User: Which part of the target does this binder cover? The target is L-2,4-diaminobutyric acid acetyltransferase from Desulfarculus baarsii, and the binder is a 67-residue minibinder.
Target sequence: MEPLIRIPTLADGAAVHEVVLACPELDANSRYAYALLCHEFDQTARVAEIDGVVVGFVCGFRPPRRPRSLFVWQVATLPAARGLGLAGCMIEAIVADSRANGQPIDHLEATVAEHNLASRRLFAGLARRLGAPLAVEPYITAETFGAMKHPAEPLIRIGPITNQRGRGG
Starting binder sequence: QAELYRRLDYYEITLYVQEMLYDLLMARGESEDSEPTKEIKKDMEKSKKKIKKVKKQIEEAEAAEAQ

Structure prediction before any mutation:
């Protein structure tokens, strides 16, 4: 059966919470937090369905100082649904819809500390499919989290994503 | 120590998202005692505890390197 990628609604909160709980590498928030993310941040979130069952979830937000960027916060896929490219498809759907809606996302961001080899492969694949450069850049923590002095930490950053998609292969 | 700073960034971003959700609830007139509000506040308290713990670990690691 073909996966369906769609914008979540409030009703998806419970199913999304279950998907996140099935991912031991993620810190789960409360069930209601996922319901609010699905409802209030729906434009920067997606679910993946197979046969009417939610098997994947992506959420993020537009950083206030970088409103053309999507910060990808959580990516979760049920173990049985992994290896199908669903996470990439969900993120691409967010990007594509943002352009269709006239508020384009032209960069993707994620922290290195949250993601290991699987996440690096996800973002490398996304950069290739979107035809956009991938870099590891300093993350300005003083600007984001106050005036504390410490070294800038690395951020995965993909972009710019152009109107013409330069897909290899 | 670089891993501790990365972990701190992750938890602070998490708290930022949780605070946005809390602010949305308050802007809608939700009671501070409502179940949704209490659940978001619980999430925030967990994140604050993780941030406090990581900051302490960073201080300890930097103090150990200074010796």

Expert: It covers a largely greasy surface with acidic spots around it. Two binder helices do the work. On helix 1, Ile13, Tyr16 and Val17 meet the target's Phe61, Phe71, Trp73 and Tyr139, while Leu21 and Leu25 sit against the target's Ala33, Leu36, Leu37 and Phe41. The first turns of that helix reach the target's His150, Pro151 and Glu153, and its far end places Arg28 in a salt bridge with the target's Glu40. On helix 2, Pro36, Glu39 and Ile40 lie over the target's Tyr32, Ala33 and Leu36, Asp43 hydrogen-bonds to Ser30, and Lys50 pairs with Asp27. The structures are computed, and every verdict on binding is a prediction based on how a modelled interface scores; nothing here is measured.

User: Take that design as the parent. What happens with arginine 6 to histidine and aspartate 9 to threonine, both near the start of helix 1?

Expert: Predicted binding is improved, so both mutations carry forward. Arg6 touches the target's Ala113 and Glu153; His6 reaches Thr111 and Val112 as well, and gains hydrogen bonds to Glu153, one of them from its backbone. Asp9 sits against Glu153, and Thr9 touches both Glu153 and Tyr139. A likely factor is that threonine removes a negative charge beside an acidic residue, but the pair is not separated, so neither mutation can claim the gain.

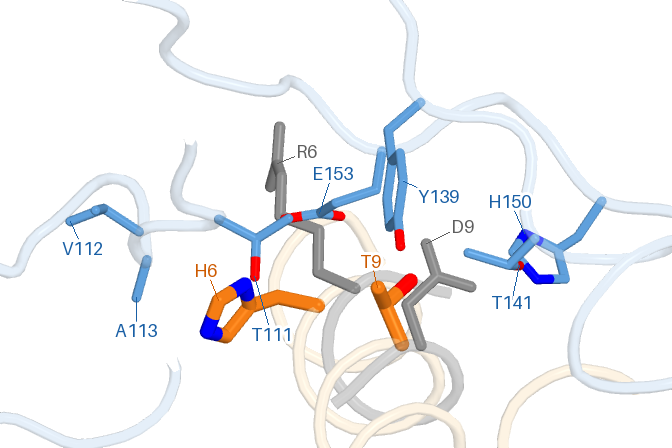
Arginine 6 to histidine and aspartate 9 to threonine, with the old side chains in gray, the new ones in orange and the target's residues, including Thr111, Val112, Ala113, Tyr139 and Glu153, in blue. Here and below, any dashes link polar atoms that lie close in one sampled model; a bond that most other predictions lack is treated as absent in the text.

User: Next on helix 1 is tyrosine 10 to arginine, alone. How does that mutant compare with the new parent?

Expert: This mutation is computed to be favorable, and it joins the parent. Tyr10 touches the target's Asp27, hydrogen-bonds to that residue's backbone and forms another hydrogen bond with Gln74. Arg10 gives up both hydrogen bonds for a salt bridge with Asp27. Opposite charges probably account for the benefit, which appears even though the binder's Ile13 loses its contact with the target's Tyr139.

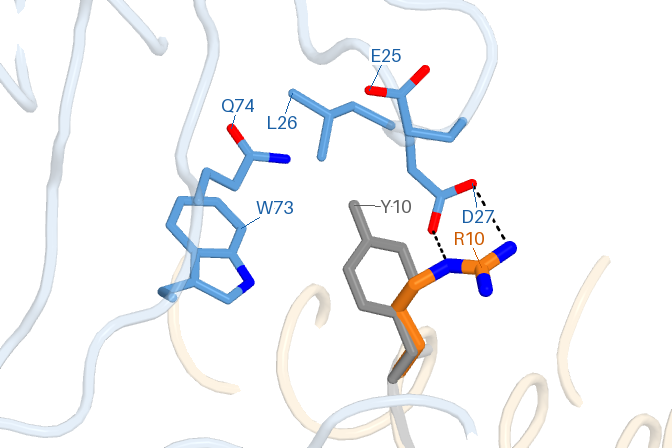
Tyrosine 10 to arginine, beside the target's Asp27, Trp73 and Gln74.

User: And the neighboring residue, tyrosine 11 to histidine?

Expert: Predicted binding is unchanged, and the parent stays as it is. Tyr11 rests against the target's Asp27, while His11 hydrogen-bonds to it. One form of contact replaces another on the same acidic residue, which may be why the balance hardly moves.

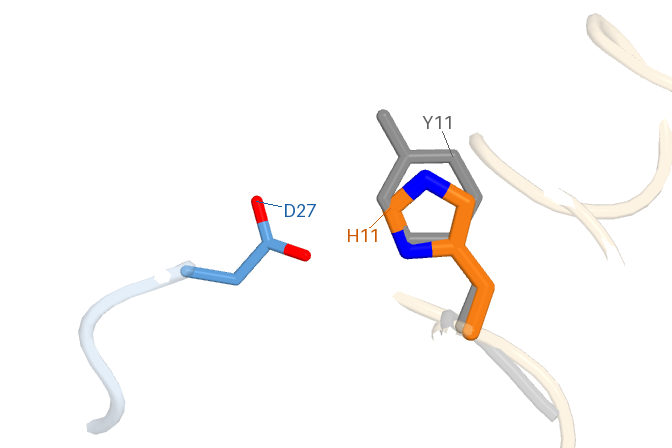
Tyrosine 11 to histidine, next to the target's Asp27.

User: Now a triple mutant: alanine 2 to aspartate, leucine 21 to phenylalanine, and proline 36 to valine at the start of helix 2.

Expert: The combination is predicted to be strongly damaging, and none of it is kept. Yet the contacts look much alike. Residue 2 has no steady contact with the target before or after. Phe21 keeps Leu21's neighbors, the target's Ala33, Leu36 and Leu37, and adds Phe41. Val36 still touches the target's Tyr32. The binder's Tyr11 does lose Asp27, but that seems too little to explain so large a drop. Phenylalanine's extra bulk in the greasy patch is one possible cause, not a demonstrated one.

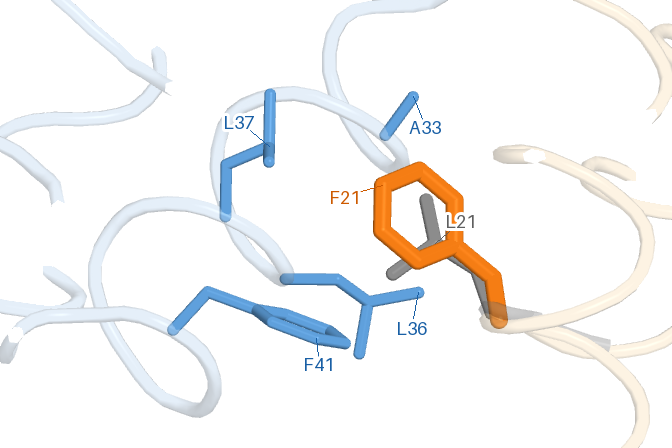
Leucine 21 to phenylalanine, among the target's Ala33, Leu36, Leu37 and Phe41.

User: What about threonine 14 to alanine as a single mutation?

Expert: It is predicted to be tolerated, with binding about the same, so the parent keeps Thr14. The threonine touches the target's Trp73, and the smaller alanine only grazes it. That contact apparently contributes little.

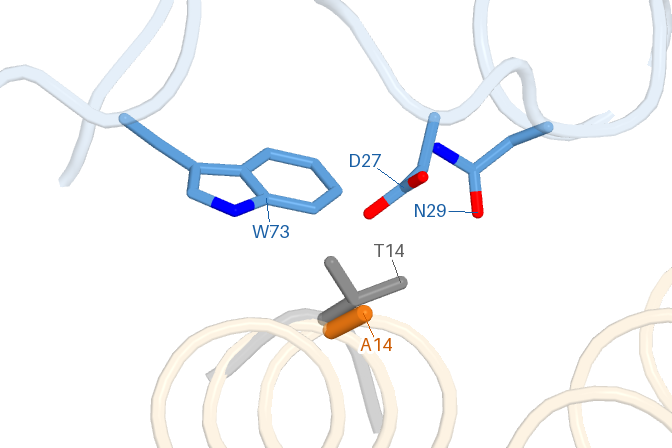
Threonine 14 to alanine, near the target's Asp27, Asn29 and Trp73.

User: Suppose three helix 1 residues change together: threonine 9 to asparagine, tyrosine 11 to phenylalanine and leucine 24 to glutamine.

Expert: Predicted binding is reduced, and the parent is unaltered. Asn9 still touches the target's Glu153 and adds Tyr139, Phe11 stays against Asp27, and Gln24 stays against Glu40. The contacts do not explain the loss, and nothing here shows which mutation causes it.

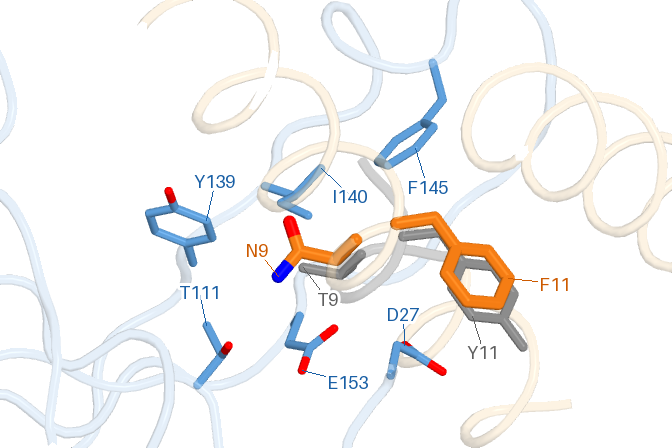
Threonine 9 to asparagine and tyrosine 11 to phenylalanine, around the target's Asp27, Thr111, Tyr139 and Glu153.

User: Valine 17 sits midway along helix 1. What does valine 17 to threonine do by itself?

Expert: It is computed to be very unfavorable, and valine stays. Val17 touches the target's Phe61 and Trp73; Thr17 keeps only Trp73, and the binder's Ile13 also loses Phe61. Threonine is close to valine in size but carries a hydroxyl, so the likely problem is a polar group facing an aromatic patch.

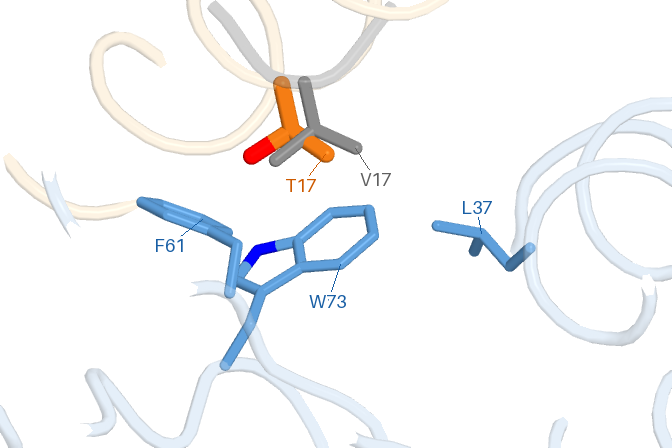
Valine 17 to threonine, facing the target's Leu37, Phe61 and Trp73.

User: The next mutant combines threonine 14 to alanine, leucine 24 to valine, and glutamate 39 to alanine on helix 2.

Expert: Together they are predicted to be advantageous, and all three enter the parent. Ala14 again only grazes the target's Trp73, Val24 still touches Glu40, and Ala39 still touches Tyr32. The binder's Tyr11 and Lys50 both lose their contacts with Asp27, so the contact changes do not reveal the source of the gain. Threonine 14 to alanine leaves this same parent unchanged when made alone, so it does not account for the improvement by itself; the other two mutations, or the combination, must matter.

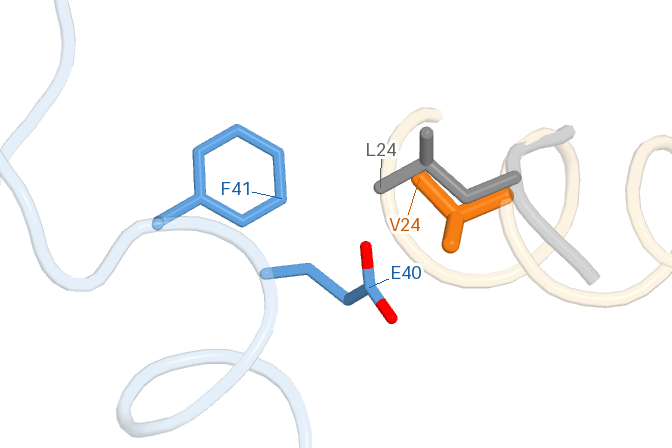
Leucine 24 to valine, beside the target's Glu40 and Phe41.

User: With that parent, consider two helix 2 mutations: isoleucine 40 to threonine and lysine 50 to aspartate.

Expert: The pair is predicted to be damaging, so neither is kept. Ile40 nestles against the target's Ala33 and Leu36, whereas Thr40 loses the first and only skims the second. Lys50 has just a faint contact with Asp27 in this parent, and Asp50 has none. The shrunken greasy contact at position 40 is the likelier cause, though the two mutations are not tested apart.

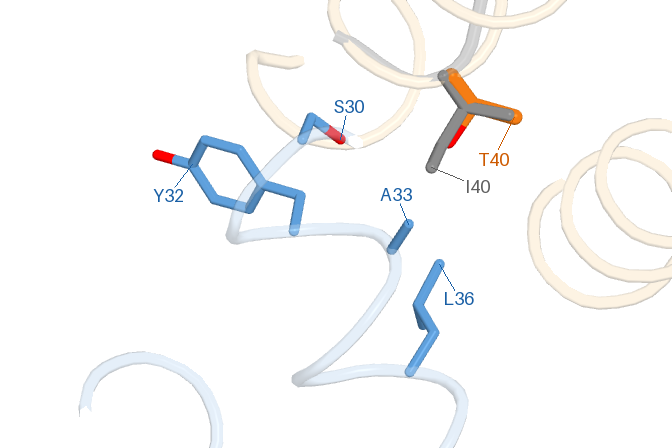
Isoleucine 40 to threonine, near the target's Ser30, Tyr32, Ala33 and Leu36.

User: How about tyrosine 5 to isoleucine with leucine 25 to methionine, toward opposite ends of helix 1?

Expert: Predicted binding is reduced, and the parent stands. Tyr5 lies against the target's His150 and Pro151, but Ile5 touches Glu153 instead, and the binder's Leu8 loses His150. Met25 keeps Leu25's contact with the target's Leu36. The visible losses are therefore near position 5, where a greasy side chain now meets an acidic one, although a share from position 25 cannot be excluded.

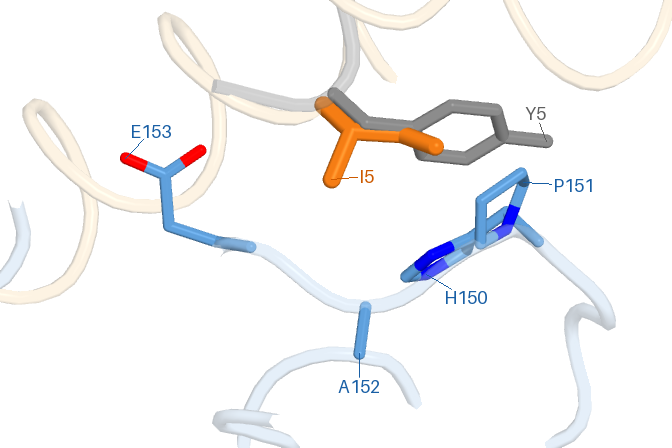
Tyrosine 5 to isoleucine, close to the target's His150, Pro151 and Glu153.

User: Position 14 again, this time alanine 14 to proline alone.

Expert: This one is predicted to be severely damaging and is dropped. Pro14 actually touches the target's Trp73 more than Ala14 does, while the binder's His6 loses Val112. Proline commonly disrupts the interior of a helix, so harm to helix 1 itself is a more plausible reason than any lost contact at this position.

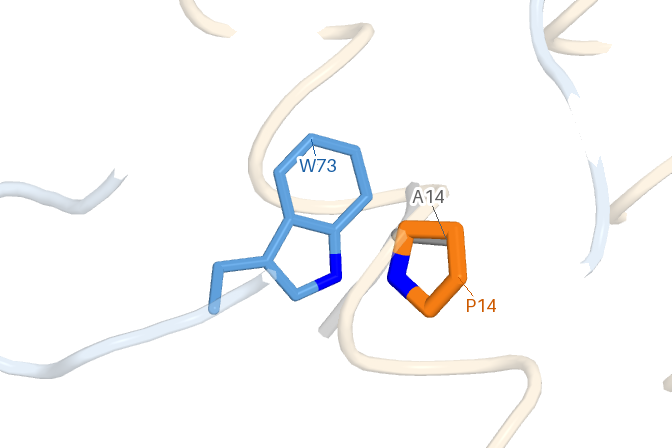
Alanine 14 to proline, facing the target's Trp73.

User: Threonine 9 to proline and leucine 21 to glutamate come next, as a double mutant.

Expert: Predicted binding is greatly reduced, and the parent remains. In the parent, Thr9 touches the target's Tyr139 and Glu153, and Leu21 touches Ala33, Leu36, Leu37 and Phe41. The mutant has no reliably modelled placement, so its new contacts cannot be read. A charged glutamate in that greasy pocket is a probable liability, but proline 9 may share the blame.

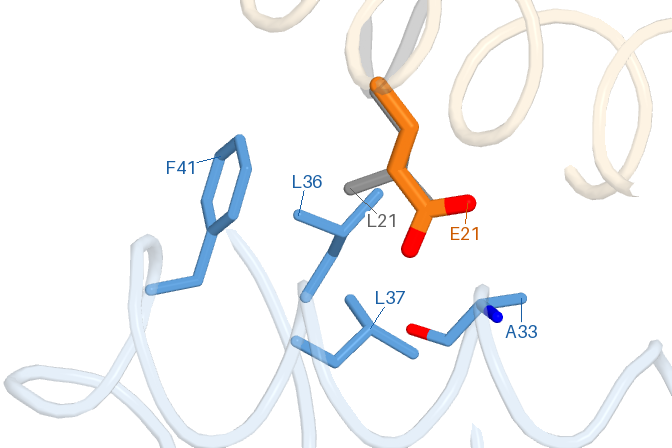
Leucine 21 to glutamate, laid onto the earlier design's pose among the target's Ala33, Leu36, Leu37 and Phe41.

User: What if three residues become polar: leucine 8 to serine, leucine 25 to glutamine and proline 36 to glutamine?

Expert: Predicted binding is unchanged, and the parent is retained. Ser8 has only a trace of Leu8's contact with the target's His150. Gln25 leaves the target's Leu36 and hydrogen-bonds to Tyr32, which Gln36 also still touches. The binder's Ile40 loses Ala33 and Leu36, but its Val24 and Arg28 pick up Leu36, and Arg28 hydrogen-bonds to His39. Gains and losses seem to offset one another.

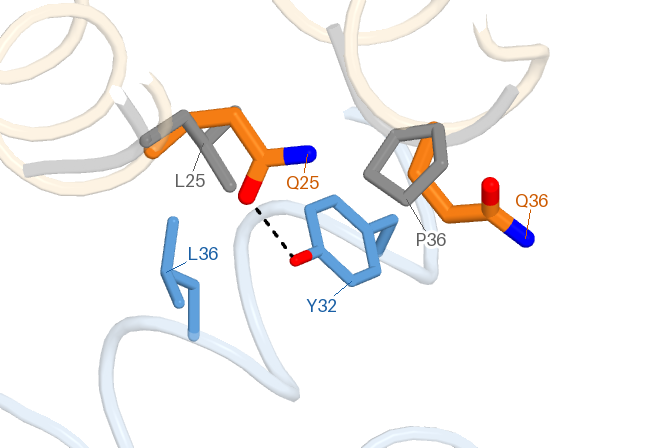
Leucine 25 to glutamine and proline 36 to glutamine, around the target's Tyr32 and Leu36.

User: Now histidine 6 to tryptophan, threonine 9 to lysine and proline 36 to leucine.

Expert: The trio is computed to be unfavorable, and the parent does not change. Trp6 still touches the target's Ala113 and Glu153 but loses Val112 and His6's hydrogen bond to Glu153. Lys9 keeps Tyr139 and Glu153 and adds Thr111, while the binder's new Leu36 touches the target's Tyr32 and Leu36. The lost hydrogen bond may contribute, but no single mutation can be held responsible.

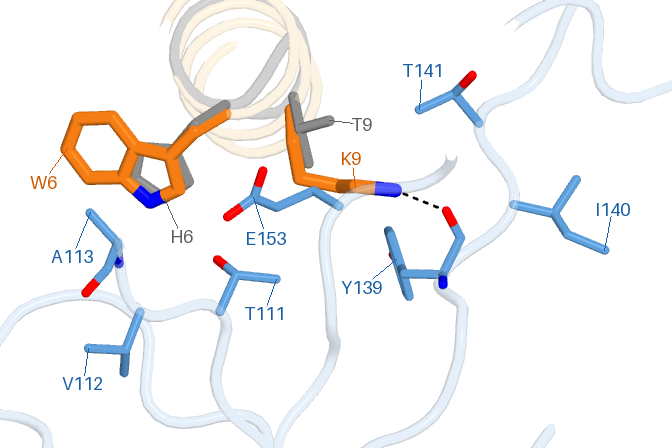
Histidine 6 to tryptophan and threonine 9 to lysine, near the target's Thr111, Val112, Ala113, Tyr139 and Glu153.

User: And tyrosine 5 to glutamate, leucine 21 to phenylalanine and aspartate 43 to lysine together?

Expert: This mutant is predicted to be highly damaging, so the parent holds. In the parent, Tyr5 touches the target's His150 and Pro151, Leu21 fills the patch around Leu36 and Phe41, and Asp43 touches Asn29 and hydrogen-bonds to Ser30, including its backbone. The model gives the mutant no dependable position, so what replaces these contacts is unknown. Lysine does reverse the charge at position 43, but the individual effects stay hidden.

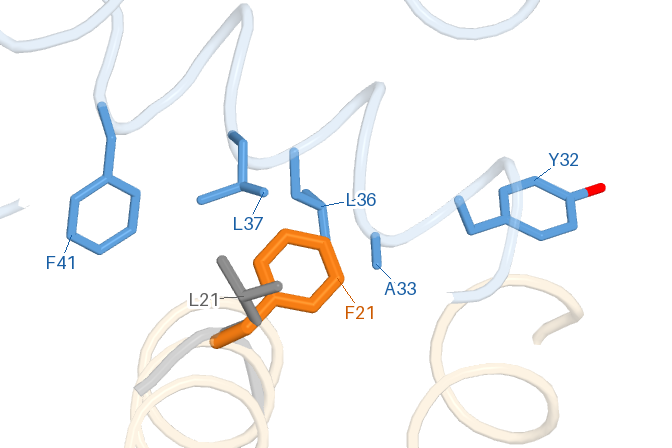
Leucine 21 to phenylalanine, laid onto the earlier design's pose beside the target's Ala33, Leu36, Leu37 and Phe41.

User: Next are tyrosine 5 to valine, tyrosine 16 to lysine and valine 17 to tyrosine.

Expert: Predicted binding is sharply reduced, and the parent is kept. Tyr17 gains contacts, reaching the target's Leu37, Phe41, Gly60, Phe61 and Trp73 and hydrogen-bonding to Gly60's backbone. Lys16, however, loses Tyr16's contacts with Phe61 and Pro64, and Val5 exchanges Pro151 for Glu153. The binder's Arg10 also loses its salt bridge with Asp27, though Lys50 regains one there. Replacing an aromatic side chain with a charged one at position 16 is a plausible contributor, and the added contacts at 17 do not rescue the mutant.

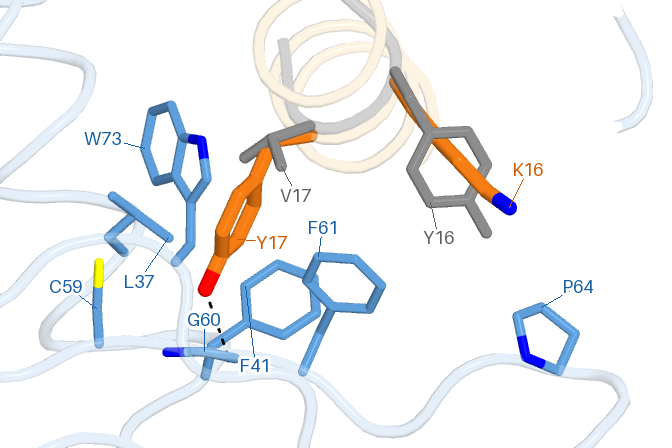
Tyrosine 16 to lysine and valine 17 to tyrosine, among the target's Leu37, Phe41, Gly60, Phe61, Pro64 and Trp73.

User: What about glutamine 18 to threonine, leucine 21 to glutamine and leucine 25 to phenylalanine?

Expert: The set is predicted to be severely damaging, and the parent stays. Thr18 loses Gln18's hydrogen bond to the target's Asn29. Gln21 hydrogen-bonds to Ala33's backbone but no longer touches Leu37 or Phe41, while Phe25 still meets Leu36. The binder's Arg10 leaves Asp27 for Trp73 and Thr111. A polar side chain at position 21 suits this greasy patch poorly, which may be part of the cause.

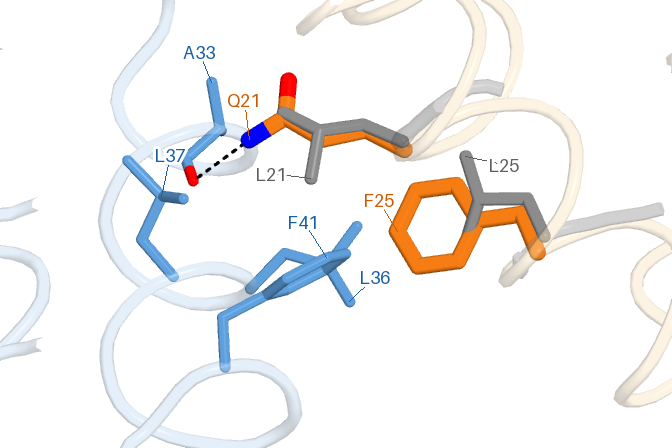
Leucine 21 to glutamine and leucine 25 to phenylalanine, by the target's Ala33, Leu36, Leu37 and Phe41.

User: Which design is best overall, and what does this target want from a binder?

Expert: The best is the mutant that adds alanine 14, valine 24 and alanine 39 to histidine 6, threonine 9 and arginine 10. Its predicted binding is far better than the starting design's.
Final binder sequence: QAELYHRLTRYEIALYVQEMLYDVLMARGESEDSEPTKAIKKDMEKSKKKIKKVKKQIEEAEAAEAQ

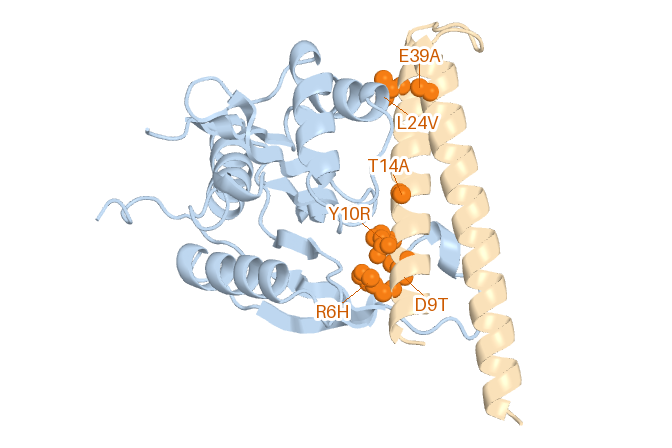
The whole final complex, with the target in pale blue, the binder in pale orange and the side chains that differ from the start as orange spheres.

User: So what should a designer carry away?

Expert: The predictions favor a greasy stripe along helix 1. Position 17 is the clearest case: valine suits the target's Phe61 and Trp73, and threonine alone is costly. Leucine looks best at 21, against Ala33, Leu36, Leu37 and Phe41; phenylalanine, glutamate and glutamine all appear only in much weaker mutants, though always with other mutations. Isoleucine 40 and an aromatic residue at 5 and 16 also look worth keeping, with the same caution.

Around that stripe, charge should complement the target. Arginine 10 opposite Asp27 is favorable on its own, and histidine 6 with threonine 9 suits the surroundings of Glu153 better than the original arginine and aspartate. Keeping aspartate 43 near Ser30 seems prudent, but its value is not isolated.

Some positions are forgiving. Residue 11 accepts histidine, and residue 14 accepts alanine but not proline, which is best avoided in the middle of this helix. Positions 25 and 36 accept glutamine in one combination, so neither strictly needs a greasy side chain. Finally, more contacts do not guarantee a better prediction: the mutants with proline 14 and tyrosine 17 gain contacts at those positions and still fare far worse.